Biochemist: How does an antibody grip a surface rich in arginine and glutamine, whose polar groups are already well served by water? That is the problem at this site on YlxR, an uncharacterized protein from Bacillus subtilis.

The target sequence: MNKHKKIPLRKCVVTGEMKPKKELIRVVRSKEGEISVDPTGKKNGRGAYLTLDKECILAAKKKNTLQNQFQSQIDDQIFDELLELAEKVKK

The starting antibody Fv: VH: EVQLVQSGAEVKKPGASVKVSCKASGYTFTRYFMHWVRQAPGQGLEWIGGINPYNGDTIYRRKFQGRVTMTADTSTSTVYMELSSLRSEDTAVYYCARNNLLYFDYWGQGTLVTVSS VL: DVQVTQSPSSLSASVGDRVTITCRSSQSIIGLDDYYPLSWYLHKPGKAPQLLIYEASTRASGVPDRFSGSGSGTDFTLTISSLQPEDFATYYCMQGSPNSYTFGQGTKVEIK

Computed backbone of the complex, before any changes:
């Protein structure tokens, strides 16, 4: 008999909405300042979560949401990786 | 070793402008935002604003909006802060500070700006 | 508009004393991975400010372990466990967020 308290929730930094972690994708800033996409959630550092869908990812890019969250420049490659992941989970 | 070296002291009259420089070394200049903080005599620390040196995007405290301009020159790893329409209340030591993740880990030595008639 | 208030405004203490400075924010601000973007700085006349504590409780590199930070929500504390002669200074907390950075008004620590 499994008595887990509840599904872990995280805030989407674009929408402000609390969602189950499985609906979100983590982007992480390492202690060396490197920004990377973290599909497994296992990378060390400080993470921000986004809703894993195309509209949310494009809004984050347009509004510089990740740049502001990490206080760092975000390479376009990060957004390309996020969009590829969103395509994969669609269906 | 991270170093932030600022330009020298300035004396200005009311209504003039001042431009303070902050030259960075010892790290990847465009990876960290640069901020400016001042301290007037007998007062505490006051945040002015910051700049992303990679693309030039800025954020200014509302009190300074319209009077402050921050720029960055990646070829010299230097950030500039220009404050216009100076008043006597702008007399202060001005610091540049490197922003890590929402905290200032390295600071310049300070630049005294004196505004007097 | 985030307001940050430190207490006390000043204090006098002897070498070896335990010193506690509090910082209260008008809003609870939580950063990445639920870390608090609250930091503490030491400032001496004629010198640049120096980072002591970041993320409320993490000691910056090279900072002696007599300095510690704690707190959560809107209430934060800097503690100096055994005051040394070099610790006379003004101490500031700062609440950070992506679009604003607010310092407390400062606490002047004077050594007897």
């Amino acid at each position: 008999m499994n008595k887990h308290k509840k599904i872990p929730l995280r805030k989407c930094v674009v929408t402000g909405e609390m969602k189950p972690k499985k609906e979100l994708i983590r982007v992480v800033r390492s202690k060396e300042g490197e920004i990377s996409v973290d599909p497994t959630g296992k990378k060390n550092g400080r993470g921000a979560y986004l809703t894993l869908d195309k509209e949310c990812i494009l809004a984050a890019k347009k509004k510089n949401t990740l740049q502001n969250q990490f206080q760092s420049q975000i390479d376009d490659q990060i957004f390309d990786e996020l969009l590829e992941l969103a395509e994969k989970v669609k269906k | 070793e991270v170093q932030l070296v600022q330009s020298g002291a300035e004396v200005k009259k009311p209504g003039a402008s001042v431009k303070v420089s902050c030259k960075a070394s010892g790290y990847t200049f465009t990876r960290y935002f640069m901020h400016w903080v001042r301290q007037a005599p007998g007062q505490g620390l006051e945040w002015i604003g910051g700049i992303n040196p990679y693309n030039g995007d800025t954020i200014y405290r509302r009190k300074f909006q319209g009077r402050v301009t921050m720029t960055a020159d990646t070829s010299t790893s230097t950030v500039y802060m220009e404050l216009s329409s100076l008043r006597s209340e702008d007399t202060a030591v001005y610091y540049c500070a490197r922003n890590n993740l929402l905290y200032f880990d390295y600071w310049g030595q300070g630049t005294l700006v004196t505004v007097s008639s | 508009d985030v307001q940050v208030t430190q207490s006390p405004s000043s204090l006098s203490a002897s070498v070896g004393d335990r010193v506690t400075i509090t910082c209260r924010s008008s809003q609870s601000i939580i950063g990445l991975d639920d870390y608090y973007p609250l930091s503490w700085y030491l400032h001496k006349p004629g010198k640049a400010p120096q980072l002591l504590i970041y993320e409320a409780s993490t000691r910056a590199s090279g900072v002696p372990d007599r300095f510690s930070g704690s707190g959560s929500g809107t209430d934060f504390t800097l503690t100096i466990s055994s005051l040394q002669p070099e610790d006379f200074a003004t101490y500031y907390c700062m609440q950070g967020s992506p679009n604003s950075y607010t310092f407390g008004q400062g606490t002047k620590v004077e050594i007897k």

Structural biologist: It has to replace that water with polar partners and cover the side chains' nonpolar stems. Every structure and binding effect here is computed, not measured. Numbering runs sequentially along each chain; binder residues are marked heavy or light, and the rest belong to the target.

Biochemist: The first round makes N to V at heavy position 99, in CDR-H3, and D to E at light position 33, in CDR-L1. What happens?

Structural biologist: The pair is predicted to be neutral, so the start remains the parent sequence, the best design so far. Heavy V99 trades a hydrogen bond to Q71 for packing. Light E33 keeps the salt bridge to R26 and the bond to the G47 backbone, and reaches Y49 while leaving R46.

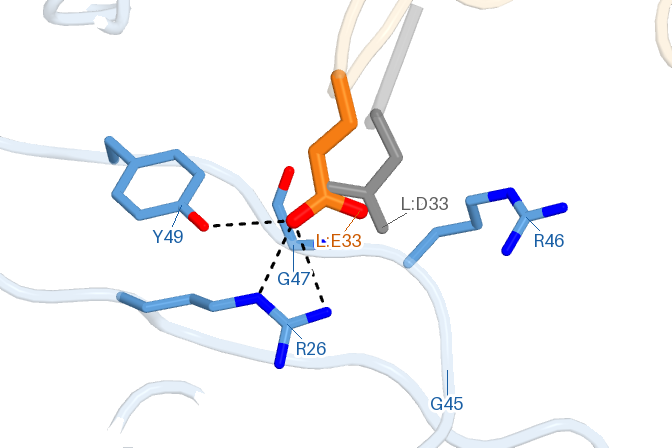
D to E at light 33 near R26, R46 and Y49, with the old side chain gray, the new one orange and target residues blue. These views use one predicted model apiece and draw its polar contacts as dashes; the description keeps to bonds found in a majority of the models.

Biochemist: What about F to S at heavy position 33, in CDR-H1, with Y to I at light position 35, in CDR-L1?

Structural biologist: Predicted affinity holds about level, and neither is kept. Serine only grazes Q71, where the ring lies against Q67, Q71 and S72, while isoleucine still meets R46. New backbone bonds from heavy T30 and heavy R31 may offset the lost packing.

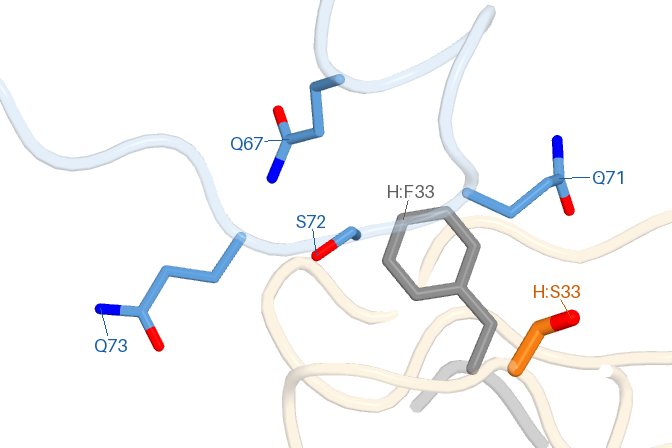
F to S at heavy 33, beside Q67, Q71 and S72.

Biochemist: And N to S at heavy position 99 with N to Q at heavy position 100, both in CDR-H3?

Structural biologist: Predicted affinity rises, making this the parent sequence. Both keep their hydrogen bonds, heavy S99 to Q71 and heavy Q100 to R29, and the serine adds packing against Q71. CDR-H1 gains backbone bonds to R29, Q71 and Q73, suggesting that the loops settle better, though neither edit can be credited alone.

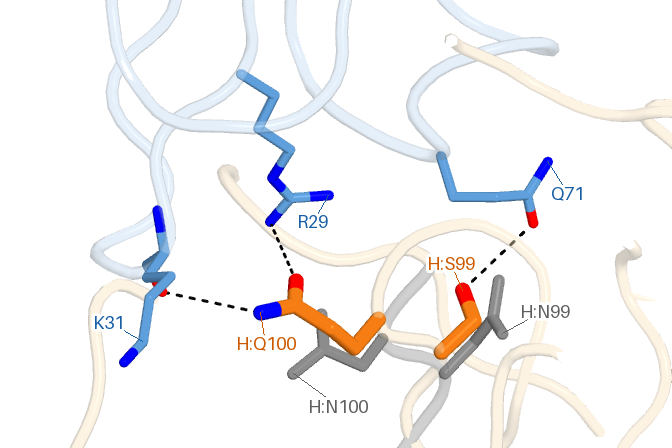
N to S at heavy 99 and N to Q at heavy 100, with R29, K31 and Q71.

Biochemist: How about R to K at heavy position 31, in CDR-H1, with D to E at light position 33?

Structural biologist: Predicted affinity probably falls, so the parent sequence stands. Lysine retains the backbone bonds to R29 and S72 and adds a salt bridge to E34. However, light E33 gives up R46 packing and one bond to G47, and heavy T30 loses its bonds to Q73, which may outweigh the new charge pair.

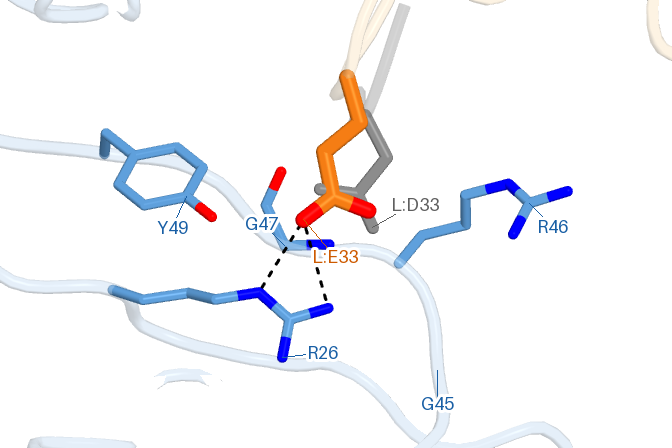
D to E at light 33, with R26, R46 and G47.

Biochemist: Suppose D to E at light position 33 comes with D to N at heavy position 57, in CDR-H2?

Structural biologist: That design is predicted to bind worse and is dropped. Heavy D57 hydrogen-bonds to N64, whereas the uncharged amide only brushes N64 and N68. Light E33 again exchanges R46 for Y49. Either change could contribute.

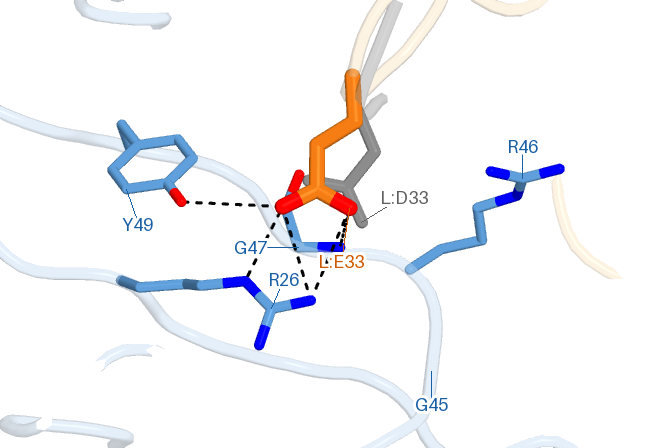
D to E at light 33, beside R46, G47 and Y49.

Biochemist: And D to E at light position 33 with L to G at heavy position 102, in CDR-H3?

Structural biologist: Predicted affinity falls sharply, and both are discarded. The leucine rests against Q71, while glycine makes no lasting contact and may loosen the loop. Light E33 behaves much as in the milder rounds, so suspicion falls on the glycine.

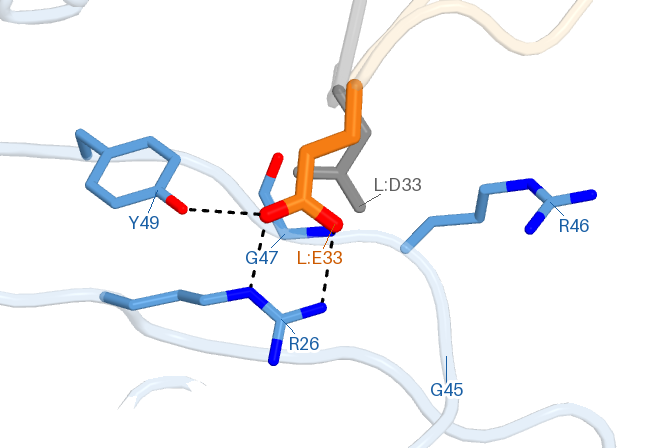
D to E at light 33, near R26, G47 and Y49.

Biochemist: What of Y to Q at both heavy position 32, in CDR-H1, and light position 35?

Structural biologist: They are predicted to be tolerated, with no gain, so the parent sequence stays. Heavy Q32 loses most of the ring's contact with R29, while light Q35 still lies against R46. Neither tyrosine appears essential.

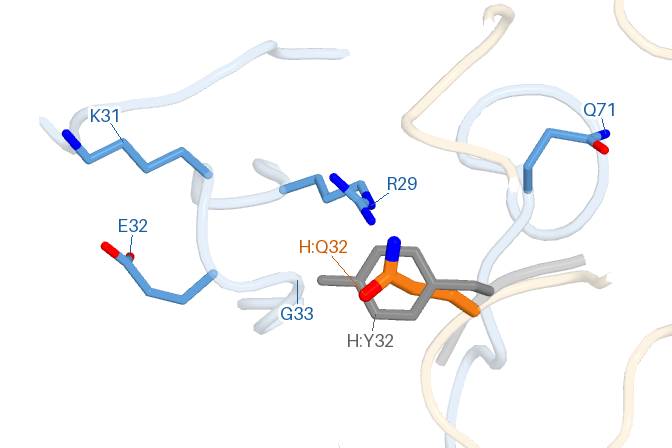
Y to Q at heavy 32, with R29, E32 and Q71.

Biochemist: Then Y to F at heavy position 32, with D to E at light position 33?

Structural biologist: Predicted affinity increases slightly, and both enter the parent sequence. Without the hydroxyl, the ring extends its packing from R29 to E32 and G33. Light E33 now forms salt bridges to both R26 and R46, where aspartate pairs only with R26. Its extra reach may help, but the earlier glutamate designs lack that second bridge, so context seems to matter.

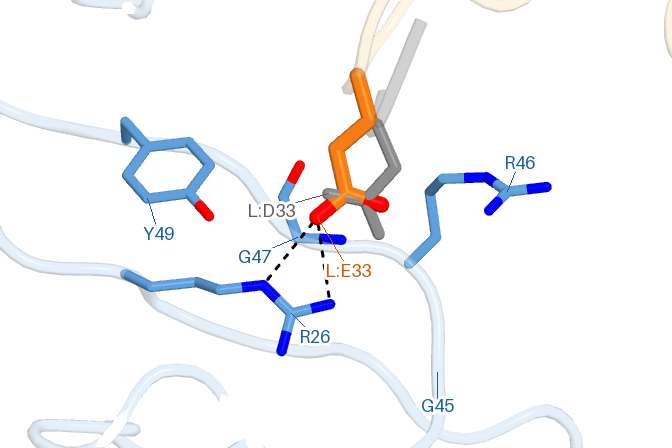
D to E at light 33, alongside R26, G45 and R46.

Biochemist: What follows from Y to V at light position 35 and Y to F at light position 101, in CDR-L3?

Structural biologist: The pair is predicted to be slightly beneficial and is carried forward. Valine maintains the packing against R46, and light F101 replaces a hydrogen bond to Q71 with nonpolar contact. Shedding hydroxyls may lower the cost of displacing water, but the contacts don't clearly explain the gain.

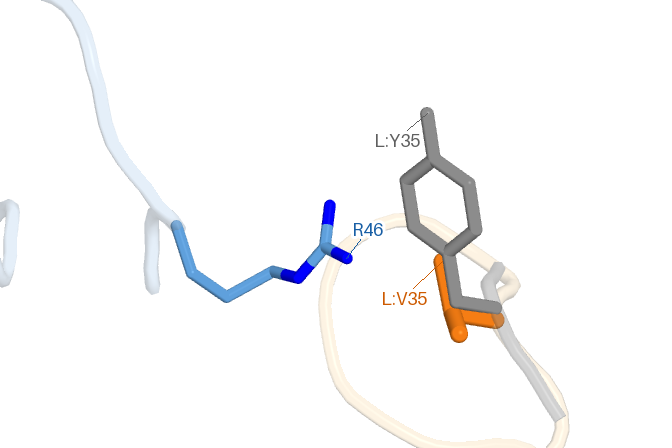
Y to V at light 35, next to R46.

Biochemist: How does R to H at heavy position 31 fare with V to D at light position 35?

Structural biologist: Predicted affinity decreases slightly, so neither stays. Histidine bonds to the E32 backbone but loses the salt bridge that heavy R31 now makes with E34. Light D35 turns packing against R46 into a salt bridge just as light E33 loses its own, so the two acids may be competing.

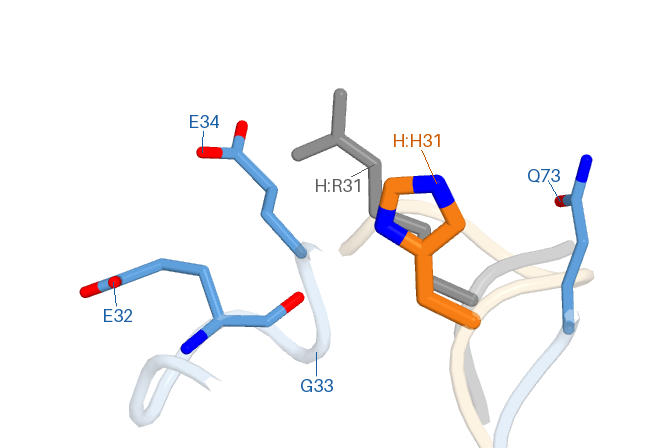
R to H at heavy 31, with E32, E34 and Q73.

Biochemist: And L to Q at heavy position 101, in CDR-H3, with E to D at light position 33?

Structural biologist: This is predicted to be severely damaging, and the parent sequence is unchanged. The leucine touches R29, R46 and F70; glutamine keeps only R46. Light D33 still bridges R26 and R46, so the likelier cause is a polar amide where hydrocarbon suits an aromatic ring and arginine stems.

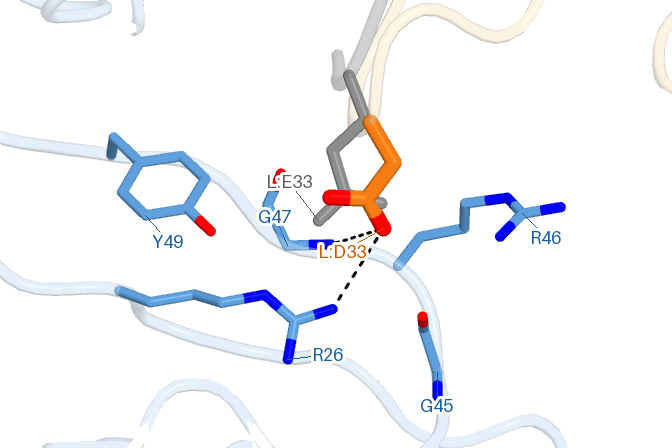
E to D at light 33, near R26, R46 and G47.

Biochemist: What about Q to D at heavy position 100 and N to G at light position 99, in CDR-L3?

Structural biologist: They are predicted to be deleterious together and are set aside. Aspartate turns the hydrogen bond with R29 into a salt bridge but, being shorter, apparently cannot reach the K31 backbone as glutamine does. Glycine forfeits a hydrogen bond to N68. The added charge seems not to repay these losses.

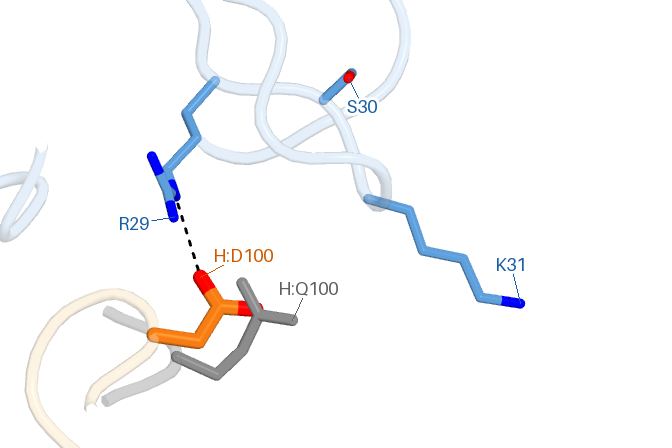
Q to D at heavy 100, beside R29, S30 and K31.

Biochemist: Within CDR-H1, what do T to L at heavy position 30 and F to T at heavy position 33 do?

Structural biologist: Predicted affinity falls, and neither is retained. Heavy L30 loses a faint contact with Q73. Heavy T33 gives up the ring's broad packing and a backbone bond to Q71, and heavy H35 loses its bond to Q71 too. Serine at heavy 33 is tolerated in an earlier background, so ring loss alone may not explain this.

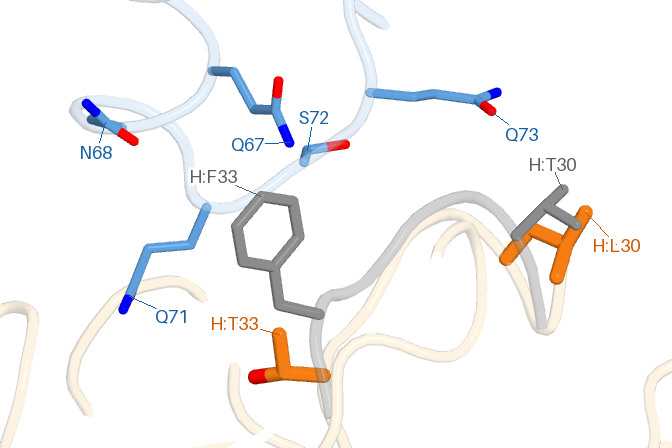
T to L at heavy 30 and F to T at heavy 33, with Q67, Q71 and Q73.

Biochemist: And N to T at heavy position 55, in CDR-H2, with L to Y at light position 32, in CDR-L1?

Structural biologist: The result is predicted to bind worse and is not adopted. Threonine loses the asparagine's hydrogen bonds to Q67 and Q73. Tyrosine gains one to the Q69 backbone but lacks the leucine's contact with G47 and A48, perhaps because a flat ring fits less snugly there.

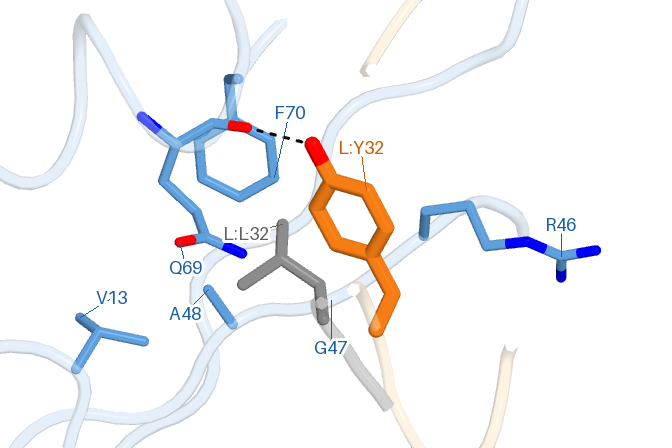
L to Y at light 32, among G47, A48, Q69 and F70.

Biochemist: Which design comes out best overall?

Structural biologist: The one from round nine, predicted to bind far better than the start. It carries heavy F32, heavy S99, heavy Q100, light E33, light V35 and light F101.

Its sequence: VH: EVQLVQSGAEVKKPGASVKVSCKASGYTFTRFFMHWVRQAPGQGLEWIGGINPYNGDTIYRRKFQGRVTMTADTSTSTVYMELSSLRSEDTAVYYCARSQLLYFDYWGQGTLVTVSS VL: DVQVTQSPSSLSASVGDRVTITCRSSQSIIGLEDVYPLSWYLHKPGKAPQLLIYEASTRASGVPDRFSGSGSGTDFTLTISSLQPEDFATYYCMQGSPNSFTFGQGTKVEIK

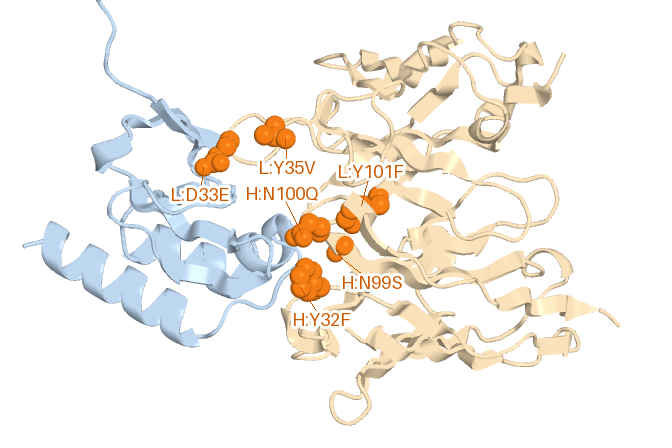
The final complex, with the target pale blue, the binder pale orange and side chains that differ from the start as orange spheres.

Biochemist: So what does this target want from a binder?

Structural biologist: The predictions favor nonpolar packing surrounded by polar partners of suitable length. Leucines at heavy 101 and light 32 cover R46 and F70, while heavy F33, heavy L102, light F101 and the small heavy S99 enclose Q71. Acids at light 33 and light 55 pair with R46, the former also with R26, and heavy R31 pairs with E34. Amides supply hydrogen bonds: heavy Q100 to R29 and K31, heavy N52 and heavy N55 to Q67 and Q73, and light N99 to N68. Heavy 32 and light 35 accept more variety.

Since the edits come in pairs, individual preferences are inferences. Still, the predictions favor keeping those amides, avoiding new salt bridges that displace existing contacts and, above all, not exchanging the CDR-H3 leucines for glycine or a polar side chain.